# Editing a nanobody against a halobacterial YbhB/YbcL protein

The target was a YbhB/YbcL family Raf kinase inhibitor-like protein from Halobacteria: MIGLLTSSLDDAEPLTVTSSDFDRGTRLPDWAGFTNENENPELRISGVPDEAESLLVTMIHPEAAEVVDHPWIHWMVWGVSPETAVLPRDGIGDDATEGYNDFLRQGWGGPSPPPEQTETYRFRVYALDIDLDLPPETRRARVASTIGLEGEILAAGELTGQYSAEQGSVFNTVGPRGLRP

The starting binder was a nanobody of 125 residues: QVQLVESGGGVVQTGDSLMLSCTVSGHNFKKYKLGWFRQTPRKQREFVAAIWIFPAITIYGNSVKGRFTVSRDNAKNMVYLRMNSLKPEDTAVYFCAVDEDYHNLDFLEENIDYWGQGTQVTVSS

This is the structural model for those sequences.
Amino acid sequence: MIGLLTSSLDDAEPLTVTSSDFDRGTRLPDWAGFTNENENPELRISGVPDEAESLLVTMIHPEAAEVVDHPWIHWMVWGVSPETAVLPRDGIGDDATEGYNDFLRQGWGGPSPPPEQTETYRFRVYALDIDLDLPPETRRARVASTIGLEGEILAAGELTGQYSAEQGSVFNTVGPRGLRP
Amino acid sequence: QVQLVESGGGVVQTGDSLMLSCTVSGHNFKKYKLGWFRQTPRKQREFVAAIWIFPAITIYGNSVKGRFTVSRDNAKNMVYLRMNSLKPEDTAVYFCAVDEDYHNLDFLEENIDYWGQGTQVTVSS
């Protein structure tokens, strides 16, 4: 169950994810990065089955497992209406829930690759036959287990983008509290 | 246990540059949050800089931002602090610090798991 949200989508029924902010497989906008404006791009969704009750939207970095022994979830949004065609830049629209990412912060935590590296980030949309009525602080493992025990993934889609270390900024901070949303 | 050994301190003039180094023992160096604090005789320790692995970022205290740069070398188990445009106010004992919790985006004195012994930096007029 824990790997459900980070595993391959090759066997899932397809749906389509695109963005008006970048083309599939190309560079994400600078402003999506953790050290810049730190805002999610717009996502456009089509091909959702009529049976779907909700969507789950994630942004993940699977290759983080090479360093920290697990994929990194940068963004997790649930309770998205299955009729949703557009998730806006820097937002989630109405009635959806932004969960905690693997930085233990609610919402989007953008890319920040190590110096001189370019890394690939994966936006995923899952069409579910259940609604995930879970509190925002619900962690990835419980979200995944709720889907596995109570519902089915009807369809899924993926949009990839790249982010390079040079797209980031020198980060401004305010004392020892670090990065607070 | 993790051992931290600072080096590179000394006496310099206003406007000079200096680089501090910290050797960090242990097998999990690449996962650690690493950073620097400093202390003058009349003040509590002041946060100087820290470097994260996820996200891969650096953060700085307001008094040193734009002048200091923190960096790390995972192959050598070292963390560095390059200090440019030094001022008399930068005079302090500088401490290398490790926080083993790589998920936490804070670098707070009360959460530091290991401290170095400190190295003195003195900036003359």

Residues are numbered sequentially along each chain, not by an antibody convention. Every structure and binding outcome here was computed, and none was measured.

The site combined target helix residues A64, V67 and V68, the strand residue W72 and several loops. In the binder's CDR2, I53 and F54 lay against the helical patch, while A56 hydrogen-bonded through its backbone to target S112. CDR3 reached target W72, F103, L104 and the loop around L179, and K31 in CDR1 formed a salt bridge with target D69.

Each variant was built on the best design so far, called the reference, and compared with it.

## 1. L105W

Against the reference, the L105W variant lost on predicted affinity. This CDR3 leucine had nestled against target F34, F103, R105 and L179, and with tryptophan the binder could not be placed reliably. The indole may have been too bulky for that space, although it kept the position hydrophobic. The edit was dropped.

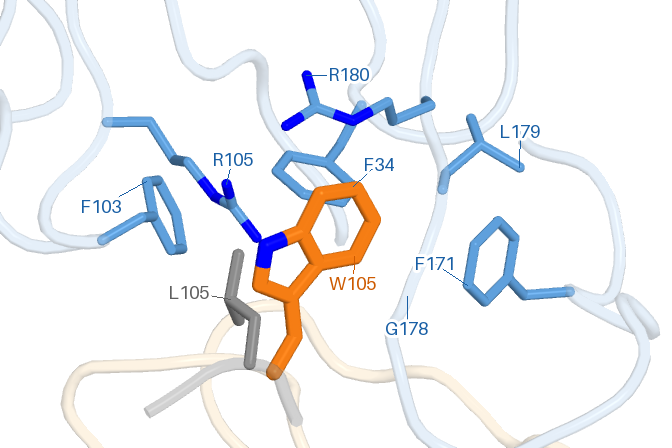
L105W is shown near target F34, F103 and L179, with the old side chain gray, the new one orange and target residues blue. Throughout, dashed lines are the polar contacts of just the one model drawn; the text follows the consensus of the predictions, so the two can differ.

## 2. L105Y

The L105Y variant showed poorer predicted binding. Tyrosine might seem a natural partner for target F34 and F103, but leucine's packing gave way to an uncertain pose. Both aromatic replacements suggested a preference for a compact aliphatic side chain, and leucine stayed.

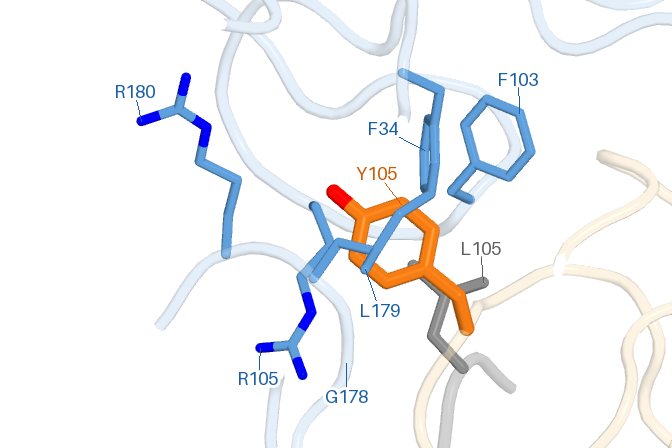
L105Y is shown beside target F34, F103, R105 and L179.

## 3. T58K and Y102N

With T58K and Y102N, binding was expected to be weaker than the reference's. In CDR2, T58 had only grazed target F171, whereas Y102 in CDR3 had rested on target V68 and W72. No dependable pose emerged. Replacing a ring with a small polar amide plausibly removed useful packing, but the new lysine could also have contributed. Neither edit was kept.

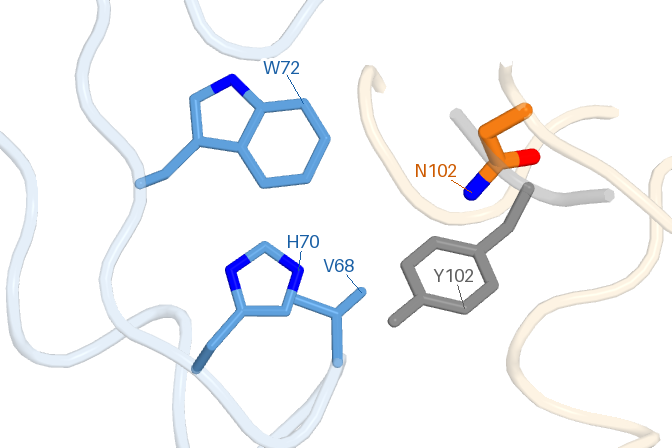
Y102N is shown with target V68, H70 and W72.

## 4. F54Y and N104G

The predicted binding outlook for F54Y with N104G was likely positive. In CDR2, Y54 kept phenylalanine's contacts with target A64, V67, V68 and W72, and added packing and a hydrogen bond with target H61. Tyrosine can suit a hydrophobic patch with a polar neighbor because it offers both a ring and a hydroxyl.

In CDR3, N104 had made no steady contact, and glycine only brushed target F103 and L104. Nearby, binder Y102 gained a hydrogen bond to the backbone of target D102, while binder K65 lost its bond to target N172. The hydroxyl, a more flexible CDR3 or both could have helped. The pair became part of the reference.

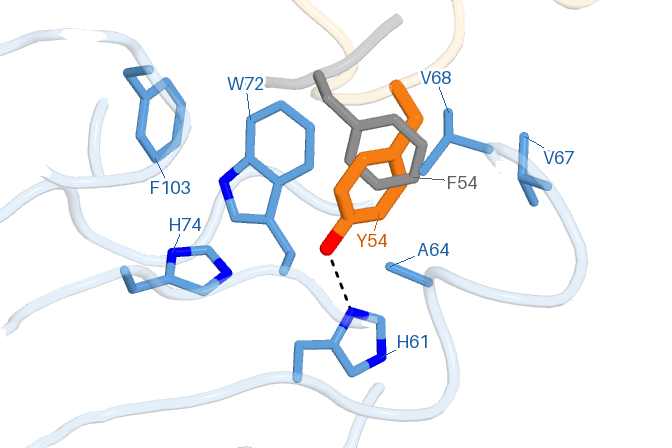
F54Y is shown among target H61, A64, V67, V68 and W72.

## 5. A56G and F107T

Against the reference, the variant with A56G and F107T lost heavily on predicted affinity. Binder A56 had hydrogen-bonded to target S112 and touched target P114, while F107 in CDR3 had skimmed target P176. The variant had no trustworthy pose. Glycine can make the same backbone bonds, but its flexibility may have loosened CDR2, and losing the phenyl ring may have unsettled CDR3. Both edits were discarded.

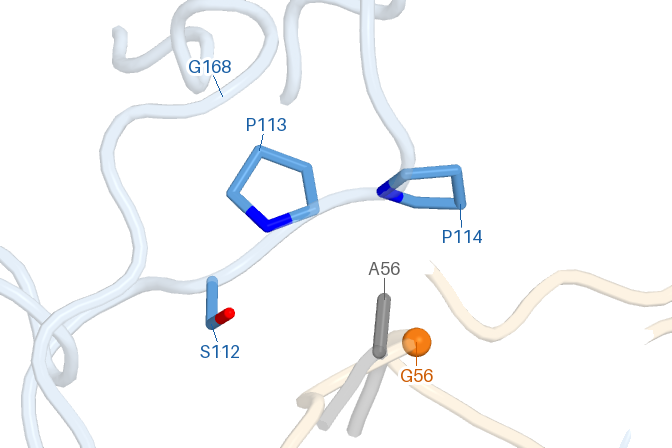
A56G is shown next to target S112, P113 and P114.

## 6. I57T and L105R

The variant with I57T and L105R showed much poorer predicted binding. I57 in CDR2 and L105 in CDR3 had converged on target F34 and F103, and without them the binder's placement was uncertain. Polar replacements probably suited this aromatic patch badly, and arginine might also have been repelled by target R105. The two effects could not be separated, and the reference stood.

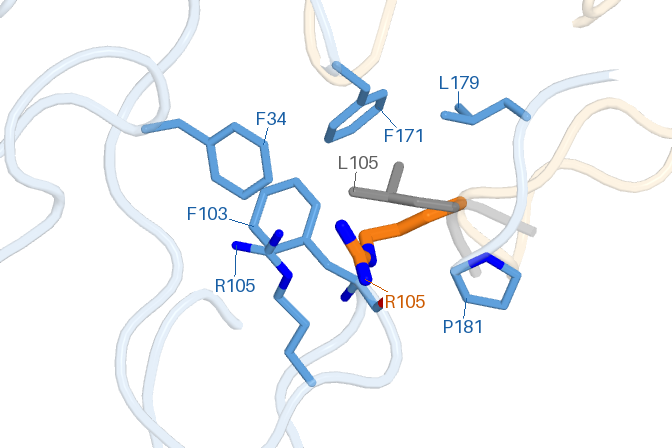
L105R is shown near target F34, F103, R105 and L179.

## 7. H103R and D106E

With H103R and D106E, both in CDR3, binding was expected to be stronger than the reference's. H103 had made only glancing contact with target L104, but arginine formed a salt bridge with target D102. D106 had hovered by target P176, R177 and R180, whereas glutamate settled against target P181.

Longer side chains may have brought new partners within reach. Binder Y54 also gained a hydrogen bond to target H74, although binder Y102 lost its bond to the target D102 backbone. Both edits were carried forward, with neither earning sole credit.

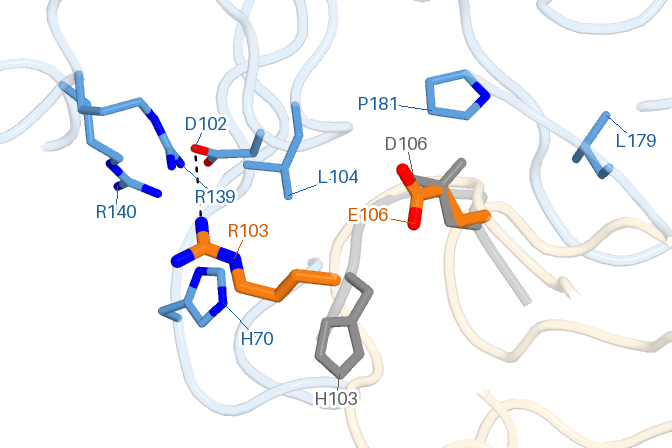
H103R and D106E are shown with target D102, L104, L179 and P181.

## 8. I59L

The predicted binding outlook for I59L was likely neutral. This CDR2 isoleucine had contacted target F171, V174 and L179, and leucine retained only L179. Gains elsewhere, including binder P55 against target W72, may have offset the loss. The reference kept isoleucine.

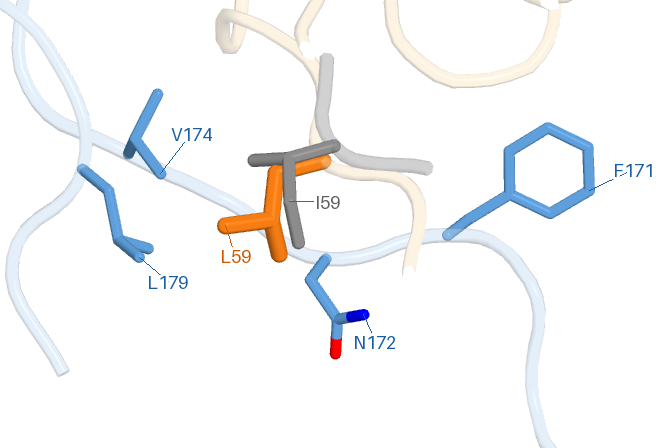
I59L is shown beside target F171, V174 and L179.

## 9. I53V

Against the reference, the I53V variant tied on predicted affinity. Either side chain at this CDR2 position leaned on target V67, so isoleucine's extra carbon apparently added little. The edit was not adopted.

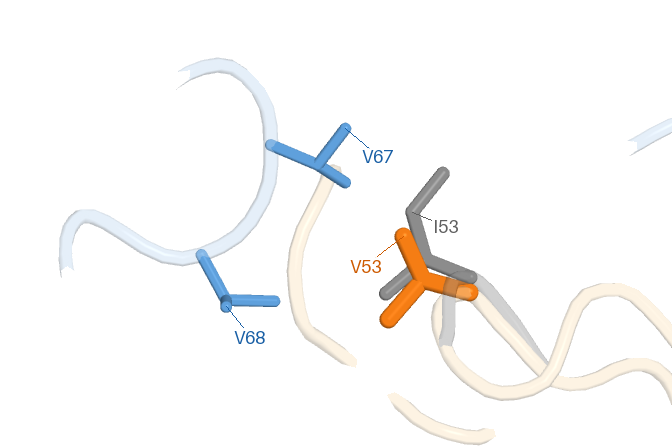
I53V is shown with target V67 and V68.

## 10. W52F and Y102F

The variant with W52F and Y102F showed essentially unchanged predicted binding. In CDR2, the smaller F52 retained little of tryptophan's contact with target L179. In CDR3, F102 gave up tyrosine's hydrogen bond to target H70 but packed against target V68, H70 and W72. This suggested that the ring mattered more than the hydroxyl, though opposing effects could have cancelled. The reference was retained.

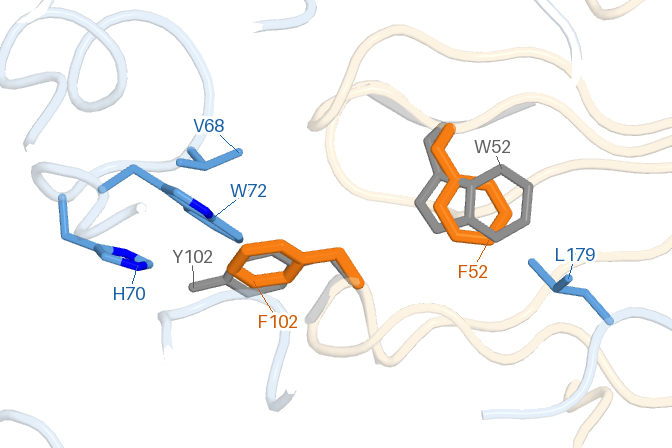
W52F and Y102F are shown with target V68, H70, W72 and L179.

## 11. I53Y

For the I53Y variant, binding was expected to be stronger than the reference's. Tyrosine preserved the contact with target V67 and extended to target P114 and P115. Aromatic faces pack well against proline rings, so spanning the helix and this loop was a plausible benefit that neither isoleucine nor valine had offered.

The pose shifted too: binder Y54 gained packing with target V68 and P114 and lost its hydrogen bond to target H74. This variant became the reference.

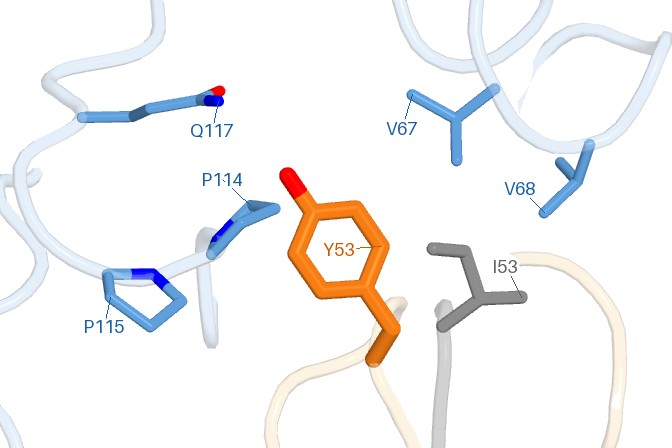
I53Y is shown near target V67, P114 and P115.

## 12. Y53S and L108V

The predicted binding outlook for Y53S with L108V was likely negative. S53 lost the target prolines and scarcely reached target V67. In CDR3, V108 met target G178 and R180 where leucine had met P176. The binder shifted, and its A56 lost a hydrogen bond to target S112. Removing the tyrosine ring was a plausible cause, though valine's share was unknown. Both edits were dropped.

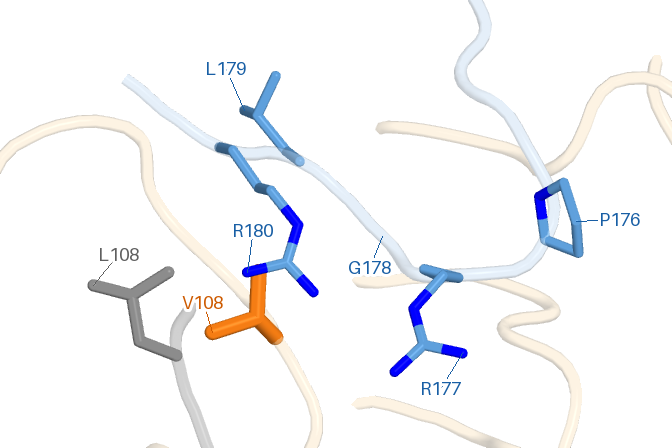
L108V is shown along target P176, G178 and R180.

## 13. K33A and T58S

Against the reference, the variant with K33A and T58S tied on predicted affinity. Position 33 in CDR1 had no stable target contact before or after. Position 58 in CDR2 moved its faint contacts from target V170, F171 and N172 to N172, T173 and V174. Both positions appeared peripheral, and the reference stayed the same.

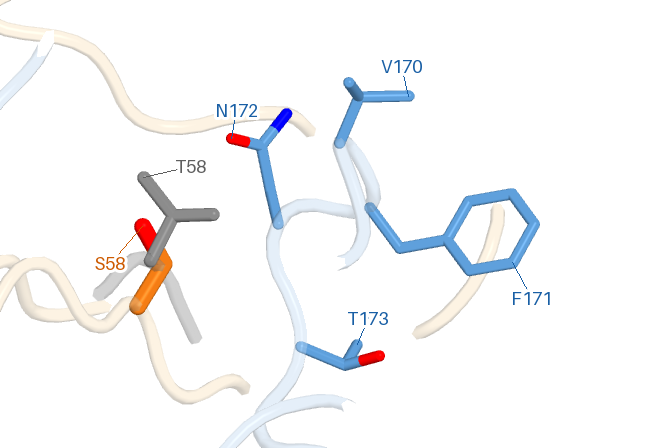
T58S is shown beside target V170, F171, N172 and T173.

## 14. F107L

The F107L variant showed poorer predicted binding. This CDR3 phenylalanine had lightly touched target P176, and leucine made no lasting contact. Binder Y102 also lost its hydrogen bond to the target D102 backbone, which the reference had regained. The direct contacts explained little, so the ring may instead have supported the shape of CDR3. Phenylalanine was kept.

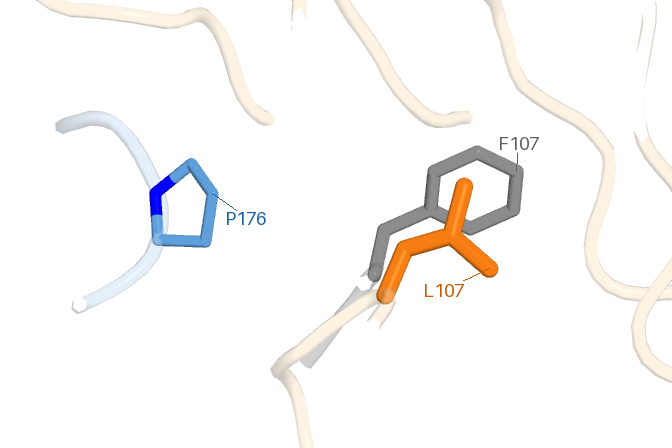
F107L is shown with target P176.

## 15. L105Q and L108I

With L105Q and L108I, binding was expected to be far weaker than the reference's. Binder L105 had rested on target F34, but glutamine lay against target R105, G178 and L179. Binder position 108 moved from target P176 to R177. In the shifted pose, binder Y53 lost target P115 and binder Y102 lost target W72. A polar amide was probably a poor substitute for leucine beside F34, though L108I was not tested alone. Neither edit was retained.

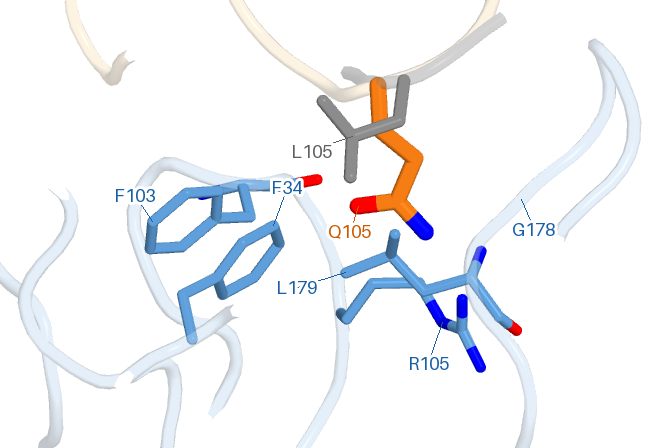
L105Q is shown among target F34, R105, G178 and L179.

## 16. P55I and E110I

The predicted binding outlook for P55I with E110I was strongly negative. In CDR2, I55 kept proline's contacts with target W72 and F103 and made a backbone hydrogen bond to target S112, while neighboring A56 lost one. Position 110 in CDR3 had no steady target contact in either form. These changes hardly accounted for so large a drop. Proline may have held CDR2 in shape, or removing glutamate's charge may have disturbed CDR3. The reference was unchanged.

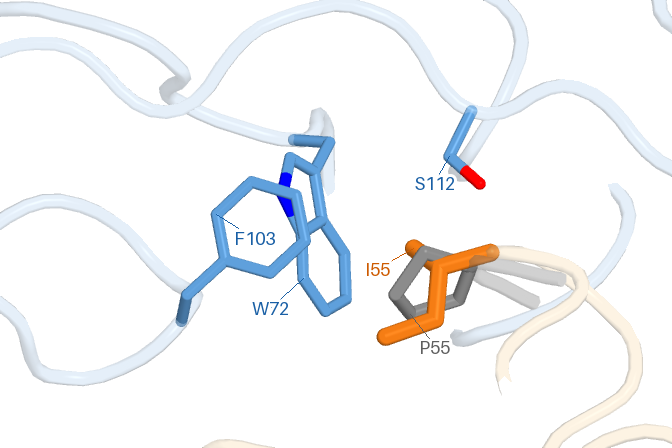
P55I is shown next to target W72, F103 and S112.

## The final design and what the target favored

The best design was variant 11, carrying I53Y, F54Y, H103R, N104G and D106E: QVQLVESGGGVVQTGDSLMLSCTVSGHNFKKYKLGWFRQTPRKQREFVAAIWYYPAITIYGNSVKGRFTVSRDNAKNMVYLRMNSLKPEDTAVYFCAVDEDYRGLEFLEENIDYWGQGTQVTVSS

Its predicted binding was far better than the starting design's, and its interface was modelled with confidence.

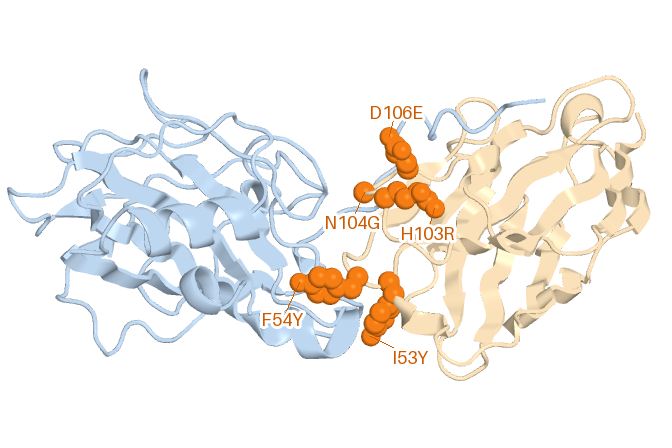
The final complex is shown with the target pale blue, the binder pale orange and side chains that differ from the start as orange spheres.

The predictions favored a CDR2 with tyrosines at 53 and 54, the first spanning target V67, P114 and P115, the second covering the helical patch and W72 while hydrogen-bonding to target H61. Binder P55 and I57 supplied nonpolar packing against the target's aromatics, and A56 paired its backbone with target S112. In CDR1, K31 kept its salt bridge with target D69.

In CDR3, they favored an aromatic ring at 102 against target W72, leucine at 105 against target F34, and phenylalanine at 107, with L108 resting on target P176. Binder R103, G104 and E106 arrived in favorable pairs, but none held a steady contact in the final model. Positions 33, 52, 58 and 59 tolerated some substitutions without gain.

The predictions argued most directly against aromatics at binder position 105 and leucine at 107. Paired edits also cautioned against polar side chains at 57 and 105, removing the rings at 53 or 102, and replacing P55 or A56.